# Substitutions in a minibinder against a Mesorhizobium diguanylate cyclase

Target, a diguanylate cyclase from Mesorhizobium: MEKGAEKFALSEEQLRSLAMTDGLTGLANRRAFDETLDREWRRTVGSAGQMSLLLLDIDRFKGFNDKYGHQVGDDCLRAVAAAIRDVLHRPGDLASRYGGEELAVILPDTDGEGALEIAERLRLAIENLGLPHGDNPEGGGRVTVSIGSATALSRSGGTIRMPEGLLLAADTALYKAKHKGRNRVEAALLLASEGPDAA

Starting binder, 88 residues: MKKRDIIIIVILDISDVGKEFEGYADGIHLIVKIDEDEITITLSLDDDSVEEIVIDKEGLKKSSGLVESSEVEKKEDYIIIILFLKER

Folding the sequences together gives this model.
């Protein structure tokens, strides 16, 4: 009786991990991403440093799922997530499943050039998985990603919605990457004013 | 890396009228001056080129040879300016 209850009991650490981890990919989930972005933003503002954010979208993933089925799509997501983890080597970097086919990477203490270098390594690592994608001619019939990179330039912090501002910048760059042919990295720099709370 | 492929996004709180602030990264220096009627953005690049962009209530008033296109979005409490730079 007590062994069965103990078997189903989760430690506080295990409960926190389930609340902060995407079950499919093992990456951070959206909640962990939002919390980490808020925390790293506040730290960057306080130090007058820089931080970067990458948004990645698997090119033509709806067509991939339509052609191969969602089970193969899930395998693709697992492989892409693993490739991202293999590229990221710093303990402070966070990889996350931001949406269904959207992945995000928080790069603390990283300027725009550093973010672009990491983003290009991610793009190449995913392309070099060699996963067939019959509905992705721009990627040579392979699974590829488009990446938007954003770097915050503000010295004194953001405006009213600074984390959303960095997300907007990365999303704008990602949109440009998709429209310039996919399987590429585009970059944005974000400058935001202090806002009213500084007074 | 190519600096000219960069999108520049400026987010300004409406309470910052009368202020000037700056940002610097990757060889790009931005100075933003906020007046009641217009916003002036000064871009300085690695090759010592300096360009000025002026935005007013109607949109882009003064363009730069560095800017391919721009978008201005006004919200209740802030203004979003998106500059798409030309490739070099």
């Amino acid at each position: 009786m007590e062994k069965g209850a103990e078997k189903f009991a989760l430690s506080e650490e295990q409960l926190r991990s389930l609340a902060m981890t995407d079950g499919l990919t093992g990456l951070a989930n959206r909640r962990a991403f939002d919390e980490t972005l808020d925390r790293e933003w506040r730290r960057t503002v306080g130090s007058a440093g820089q931080m970067s954010l990458l948004l990645l979208d698997i090119d033509r993933f709806k067509g991939f799922n339509d052609k191969y089925g969602h089970q193969v799509g899930d395998d693709c997501l697992r492989a892409v997530a693993a490739a991202i983890r293999d590229v990221l080597h710093r303990p402070g970097d966070l990889a996350s499943r931001y949406g269904g086919e959207e992945l995000a990477v928080i790069l603390p203490d990283t300027d725009g050039e550093g973010a672009l270098e990491i983003a290009e390594r991610l793009r190449l690592a995913i392309e070099n998985l060699g996963l067939p994608h019959g509905d992705n001619p721009e990627g040579g019939g392979r699974v590829t990603v488009s990446i938007g990179s954003a770097t915050a330039l503000s010295r004194s912090g953001g405006t009213i919605r600074m984390p959303e501002g960095l997300l907007l910048a990365a999303d704008t760059a990602l949109y440009k990457a998709k429209h310039k042919g996919r399987n590429r990295v585009e970059a944005a720099l974000l400058l935001a004013s202090e806002g009213p709370d500084a007074a | 890396m190519k600096k000219r492929d960069i999108i520049i996004i400026v987010i300004l709180d409406i309470s910052d009228v009368g202020k000037e602030f700056e940002g610097y990264a990757d060889g790009i220096h931005l100075i933003v001056k906020i007046d009641e009627d217009e916003i002036t953005i000064t871009l300085s690049l690695d090759d010592d080129s300096v360009e000025e962009i002026v935005i007013d209530k109607e949109g882009l008033k003064k363009s730069s040879g560095l800017v391919e296109s721009s978008e201005v979005e006004k919200k209740e409490d802030y203004i979003i300016i998106i500059l798409f730079l030309k490739e070099r």

The site centers on a strand near the target's C-terminus. The binder's first strand pairs with it through backbone hydrogen bonds to Leu189, Leu191 and Ser193. On one face of this shared sheet, binder Ile7, Ile9 and Ile11 meet the target helix bearing Gly165, Ala169 and Thr172. On the other, binder Phe21 and Leu30 cover target Leu191.

All structures and binding effects described here are computed, not measured. Each design modifies the parent, the best sequence so far. Gln50 and residues numbered above 100 belong to the target; all others belong to the binder.

## Design 1: M1V, I7Q and L30R

Ile7 rests against Thr172, Ala173, Lys176 and Ala188, and Leu30 against Leu191, while Met1 has no lasting contact. Our model suggests that M1V, I7Q and L30R together severely hinder recognition of the target. No reliable bound arrangement emerges, so new contacts cannot be assigned. Placing polar groups at two hydrophobic contacts is a plausible cause.

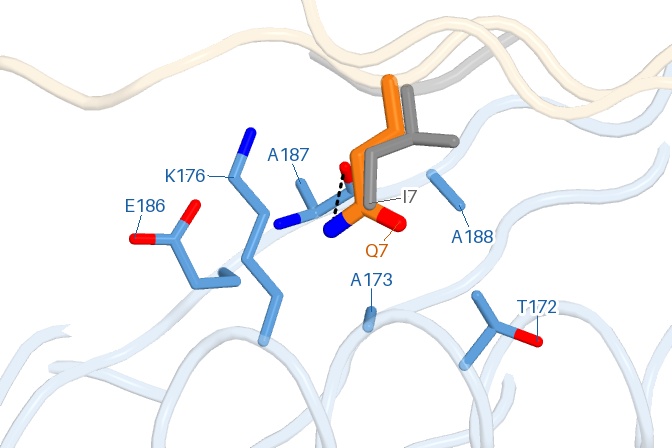
I7Q near Thr172, Ala173, Lys176 and Ala188, with the old side chain gray, the new one orange and target residues blue. Each close-up shows one of several predicted models, with close polar atoms joined by dashes; the text goes by what most predictions agree on, which may be fewer bonds.

## Design 2: I6T, D13E and D26N

Asp13 contacts Ile160 and Gly195, and its backbone bonds to Ser193; Ile6 and Asp26 only graze the target. Computationally, the binder carrying I6T, D13E and D26N binds less favorably than the parent. Glu13 retains only Ile160, Thr6 has no stable contact, and Asn26 brushes Leu189. The longer glutamate may unsettle the end of the paired strand.

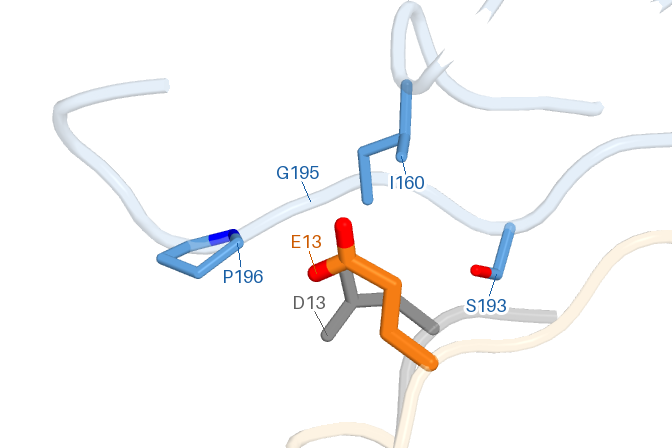
D13E beside target Ile160, Ser193 and Gly195.

## Design 3: F21R and I82V

Phe21, in the second strand, covers Leu191, Ala192 and Ser193, and Ile82 lightly touches Thr172. With F21R and I82V, the binder is expected to bind less avidly than the parent. Val82 still grazes Thr172, but Arg21 makes only glancing contacts, and Asp13 loses its bond to Ser193. A flexible, charged side chain probably shields Leu191 less well than an aromatic ring.

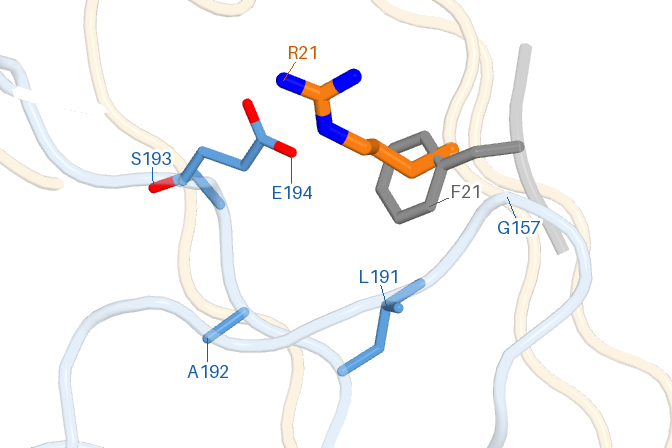
F21R beside target Leu191, Ala192 and Ser193.

## Design 4: A25G and V54I

Ala25, in the second strand, lies against Leu153, whereas Val54 has no steady partner on the target. Our model suggests that A25G with V54I enhances recognition, and this design becomes the parent. Gly25 makes little contact itself, but neighboring Asp26 now hydrogen-bonds to Gln50 and settles against Asp111 and Leu189. Removing the methyl group may let the adjoining loop approach more closely.

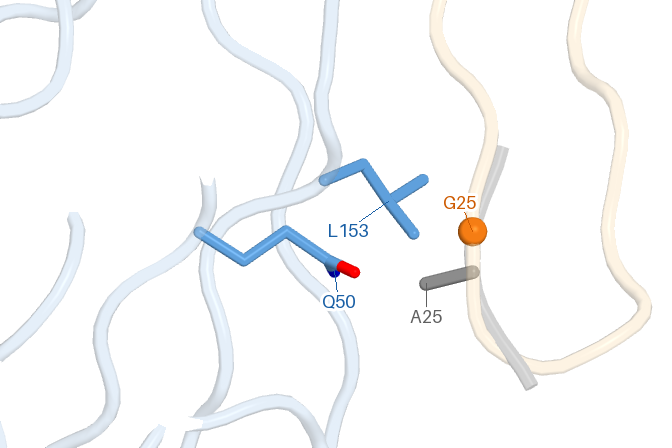
A25G near target Gln50 and Leu153.

## Design 5: S15Y, G25T and D26R

Ser15 touches Pro196, Gly25 skims Gln50 and Leu153, and Asp26 bonds to Gln50 and the backbone of Gly112 and Glu113. Computationally, the binder carrying S15Y, G25T and D26R compares unfavorably with the parent. Thr25 meets Leu153 and Leu189, and Arg26 forms a salt bridge with Glu113. However, the aspartate's hydrogen bonds disappear, Tyr15 leaves Pro196, and nearby Tyr24, Ile28 and Leu30 lose contacts. The added bulk seems to displace the segment around position 25.

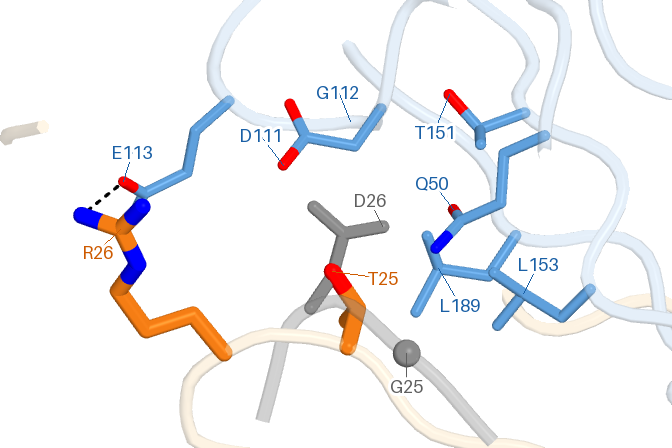
D26R and G25T among target Gln50, Glu113, Leu153 and Leu189.

## Design 6: I7A, D26S and Y78W

Ile7 spans the target's helix and strand, Asp26 bonds to Gln50, Gly112 and Glu113, and Tyr78 has no stable contact. With I7A, D26S and Y78W, the binder is predicted to bind far less avidly than the parent. Ser26 preserves the bonds to Gln50 and Gly112, and Trp78 reaches Met162. Ala7 maintains strand pairing but loses Thr172, Ala173 and Lys176, probably leaving a gap against the helix.

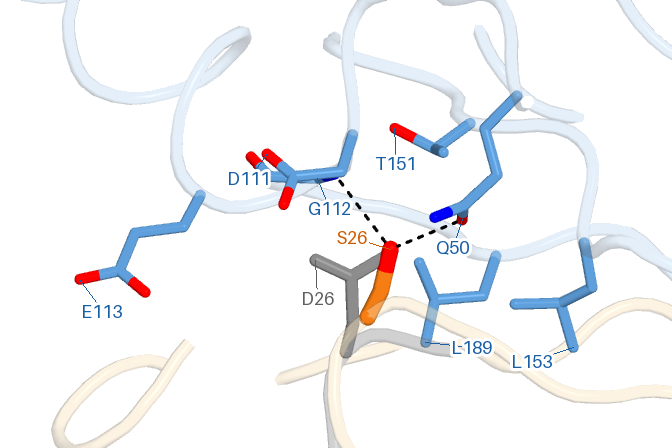
D26S near target Gln50, Gly112 and Leu189.

## Design 7: I9Y and I82S

Ile9 sits among Ala169, Thr172 and Leu190, and Ile82 also contacts Thr172. Our model suggests that I9Y with I82S greatly hinders recognition. Tyr9 keeps its partners and adds Ala188, but Ser82, Ile7 and Phe84 all lack contact with Thr172. The large ring may prop the helix away, while the small, polar serine may remove hydrophobic support.

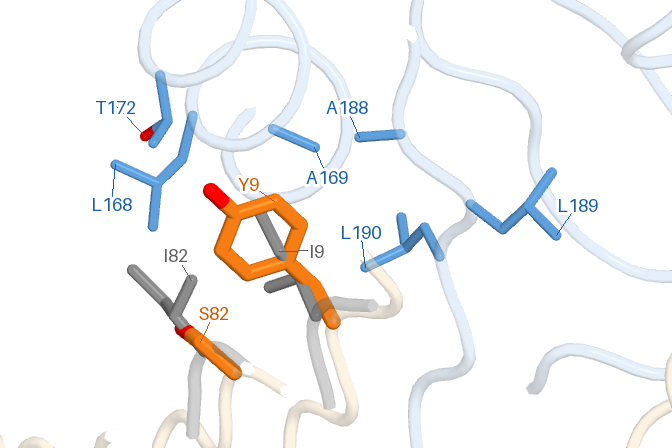
I9Y and I82S near target Ala169, Thr172 and Leu190.

## Design 8: S15I and E22T

Ser15 touches Pro196 from a loop, and the backbone of Glu22 pairs with that of Ser156. Computationally, the binder carrying S15I and E22T binds less favorably than the parent. Ile15 still meets Pro196, but Thr22 loses the backbone bond and Leu30 leaves Leu153. A shift in the second strand may outweigh a new salt bridge between Arg4 and Glu120.

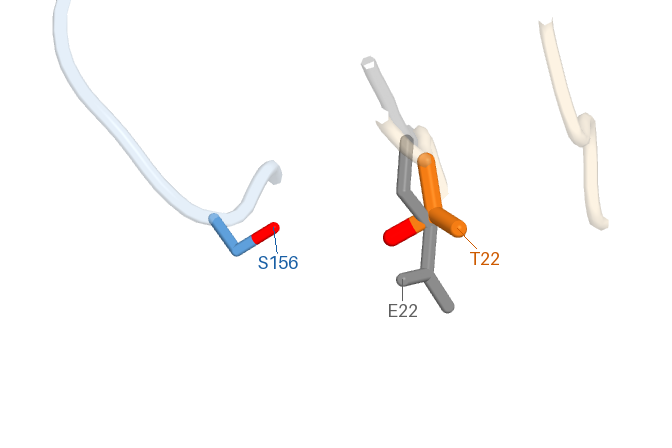
E22T beside target Ser156.

## Design 9: I9V, D13N and D26N

Ile9 contacts Ala169, Thr172 and Leu190, Asp13 meets Ser193 and Gly195, and Asp26 makes its hydrogen bonds close to the like-charged Asp111. With I9V, D13N and D26N, the binder is expected to bind more avidly than the parent, which it replaces.

Val9 gives up Thr172 but keeps its other partners, and Asn13 adds Pro196. Asn26 rests on Gly112 and Leu189 without the former hydrogen bonds. Relief of charge repulsion or an easier fit at position 9 could explain the gain. D26N also appears in the unfavorable design 2, so it cannot simply be given the credit.

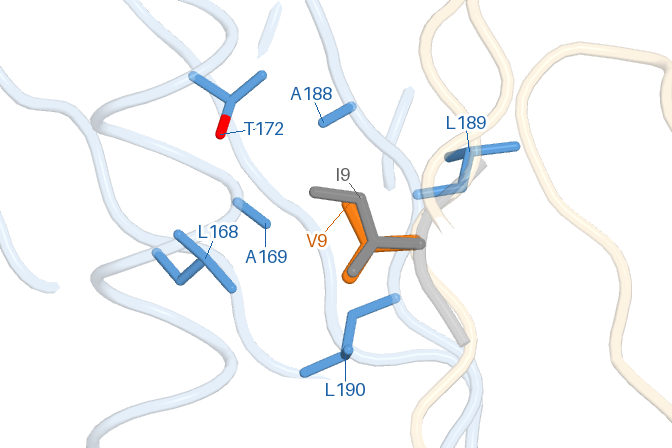
I9V among target Ala169, Thr172 and Leu190.

## Design 10: I11L, V32Y and D77E

Ile11 lies against Leu190 and Ala192, and Val32 against Leu191; Asp77 has no lasting contact. Our model suggests that I11L, V32Y and D77E strongly impair recognition. Leu11 trades Leu190 for Gly165, Tyr32 adds bonds to the backbone of Ala192 and Ser193, and Glu77 stays free. Tyr24 also loses a bond to Gln50. Altered branching on one face of the sheet and extra bulk on the other may spoil the fit.

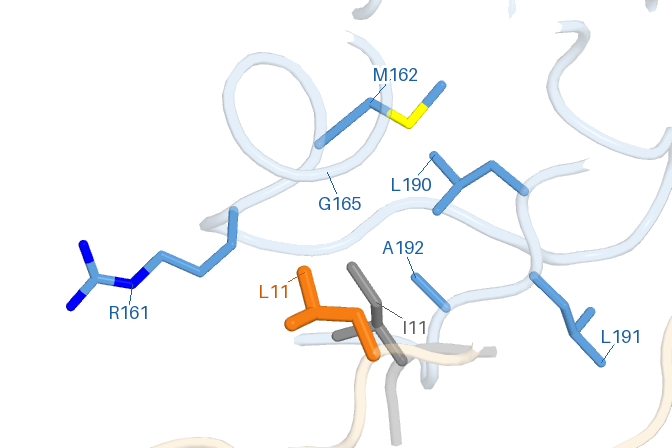
I11L near target Gly165, Leu190 and Ala192.

## Design 11: H29D, L30I and V32A

In the third strand, Leu30 and Val32 both contact Leu191, while His29 has no steady partner. Computationally, the binder carrying H29D, L30I and V32A compares favorably with the parent and takes its place. Ile30 spans Leu189 and Leu191, while Ile28 releases Leu189, Ala32 only brushes Leu191, and Asp29 remains free. Isoleucine favors strand geometry and may cover both leucines well beside a smaller neighbor, although no substitution is tested alone.

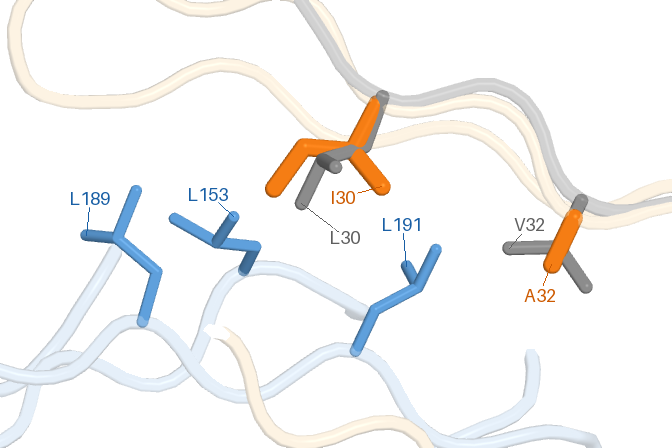
L30I and V32A near target Leu153, Leu189 and Leu191.

## Design 12: I14Y, D16N and I79V

From its loop, Asp16 bonds to Ser193 and the backbone of Glu194 and Gly195, close to the negative charge of Glu194. Ile14 and Ile79 lack stable contacts. With I14Y, D16N and I79V, the binder is predicted to bind about as avidly as the parent, which is retained. Asn16 keeps the bonds to Ser193 and Glu194, and the other new residues stay unengaged. Reduced repulsion may offset the lost bond to Gly195.

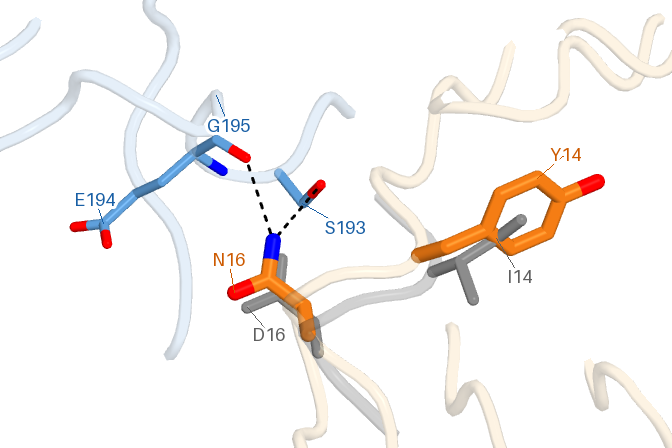
D16N and I14Y with target Ser193, Glu194 and Gly195.

## Design 13: D5N, D16N and Y24K

Asp5 forms a salt bridge with Lys176, Asp16 holds Ser193 through Gly195, and the Tyr24 backbone bonds to Gln50. Our model suggests that D5N, D16N and Y24K leave recognition essentially unchanged, so the parent stands. Asn5 still touches Lys176, Asn16 behaves as before, and Lys24 keeps the backbone bond. The salt bridge apparently contributes little, as is common where water competes for charges.

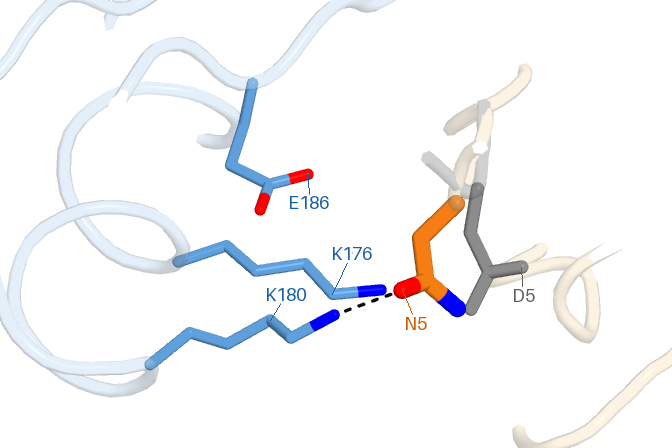
D5N near target Lys176, Lys180 and Glu186.

## Design 14: D5W, F21R and I82L

Asp5 pairs with Lys176, Phe21 covers Leu191, Ser193 and Glu194, and Ile82 grazes Thr172. Computationally, the binder carrying D5W, F21R and I82L binds less favorably than the parent. Trp5 finds only glancing contacts, Leu82 still skims Thr172, and Arg21 keeps Leu191 and Ser193 but loses Glu194. Since design 13 tolerates losing the salt bridge and design 3 also suffers with F21R, the missing phenyl ring is the likelier cause.

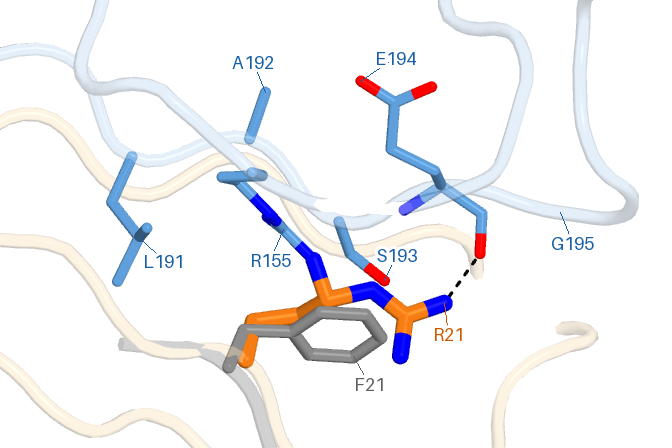
F21R beside target Leu191, Ser193 and Glu194.

## Design 15: Y24K and E73Q

Tyr24 bonds to Gln50 through its backbone, and Glu73 has no lasting contact. With Y24K and E73Q, the binder is expected to bind about as avidly as the parent, and neither change is kept. Lys24 preserves the bond and Gln73 stays free. Position 24 is probably tolerant because this interaction does not use its side chain.

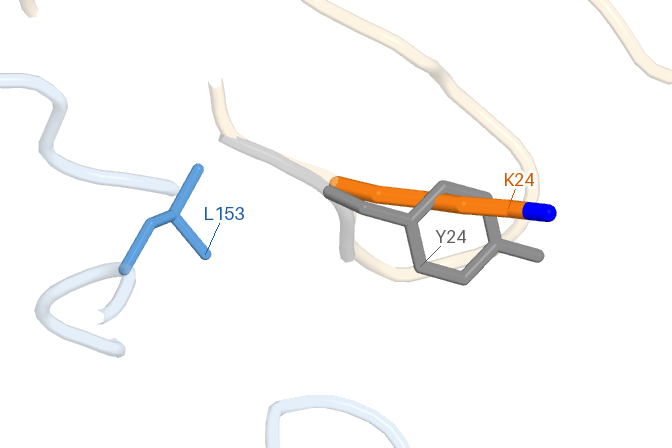
Y24K near target Leu153.

## Design 16: N13K and G25S

Asn13 touches Gly195 and bonds through its backbone to Ser193, while Gly25 brushes Leu153 and Leu189. Our model suggests that N13K with G25S hinders recognition. Ser25 contacts Leu189 and bonds to the Gly112 backbone, but Lys13 loses Gly195, and Asp16 loses its bond to Glu194. As with glutamate earlier, a long side chain at position 13 may fit poorly; replacing the glycine could also carry a cost.

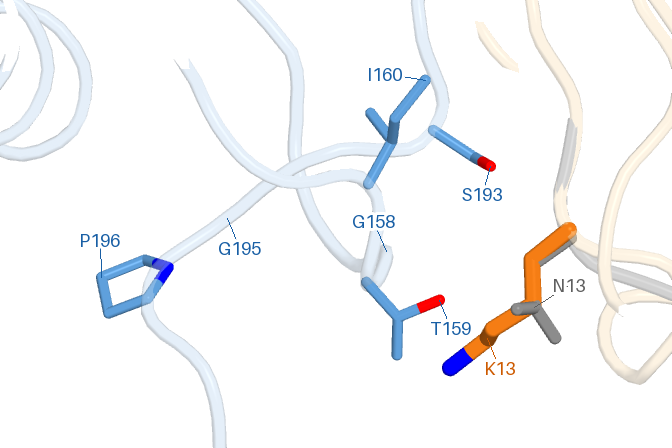
N13K near target Ile160, Ser193 and Gly195.

## Design 17: R4H, D35E and E73Q

Arg4 and Asp35, in loops, and Glu73, in the sixth strand, make no steady contact with the target. Computationally, the binder carrying R4H, D35E and E73Q binds comparably to the parent, which is retained. Glu35 and Gln73 remain free, while His4 meets Leu116 and Val185 and bonds to the latter's backbone. The contacts do not explain why these additions bring no gain.

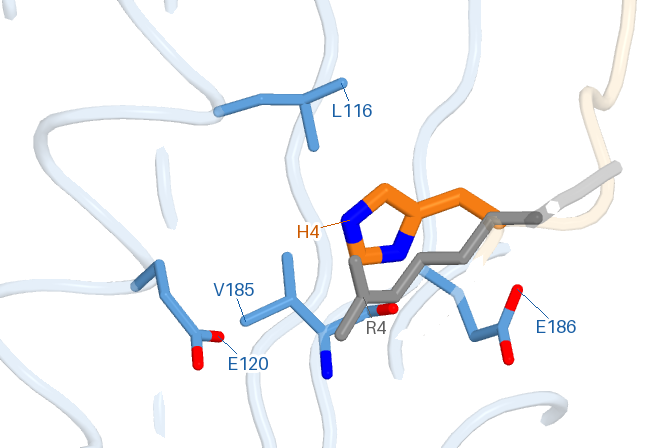
R4H beside target Leu116 and Val185.

## Design 18: I7Q, I11Q and E87K

Ile7 rests against the helix and Ala188, Ile11 contacts Leu190, and Glu87 forms a salt bridge with Lys180. With I7Q, I11Q and E87K, the binder is predicted to bind less avidly than the parent. Strand pairing survives, but Gln7 loses Ala173, Gln11 exchanges Leu190 for Ala192 and a bond to the Gly165 backbone, and Lys87 faces a like charge. Poorer hydrophobic packing and repulsion probably both contribute.

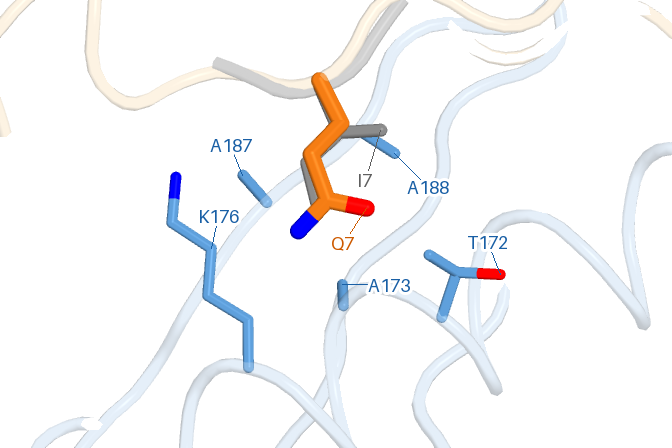
I7Q among target Thr172, Ala173, Lys176 and Ala188.

## The accumulated substitutions

The best overall is design 11, which carries I9V, D13N, A25G, D26N, H29D, L30I, V32A and V54I. Its interface is modelled with confidence, and it is predicted to bind far better than the starting design.

Final binder: MKKRDIIIVVILNISDVGKEFEGYGNGIDIIAKIDEDEITITLSLDDDSVEEIIIDKEGLKKSSGLVESSEVEKKEDYIIIILFLKER

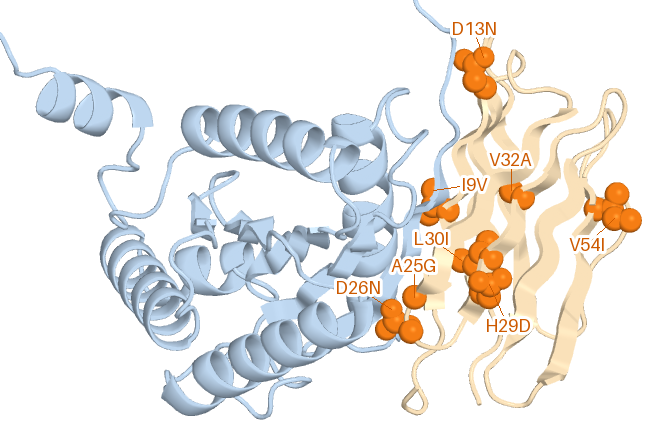
The final complex, with the target pale blue, the binder pale orange and side chains that differ from the start as orange spheres.

Because substitutions come in groups, the preferences of single positions remain inferences. The predictions favor a first strand that pairs with the target from Ala187 to Ser193 and presents β-branched hydrophobic side chains: Ile7 against the helix, Val9 between Ala169 and Leu190, and Ile11 on Leu190. Ile80 and Phe84 extend the packing to Leu168 and Thr172. On the opposite face, the favored arrangement has aromatic Phe21 over Leu191, Ile30 across Leu189 and Leu191, and a small residue at position 32.

At the rim, the predictions favor glycine at position 25 and short polar side chains at 13, 16 and 26, with Glu87 complementing Lys180. Positions 4 and 24 appear tolerant, and 5 and 16 accept asparagine. The changes to avoid are polar or undersized residues at 7, leucine or glutamine at 11, tyrosine at 9 or 32, arginine at 21 or 30, and long charged side chains at 13. In these models, a new hydrogen bond or salt bridge at the edge seldom repays disturbed packing along the shared sheet.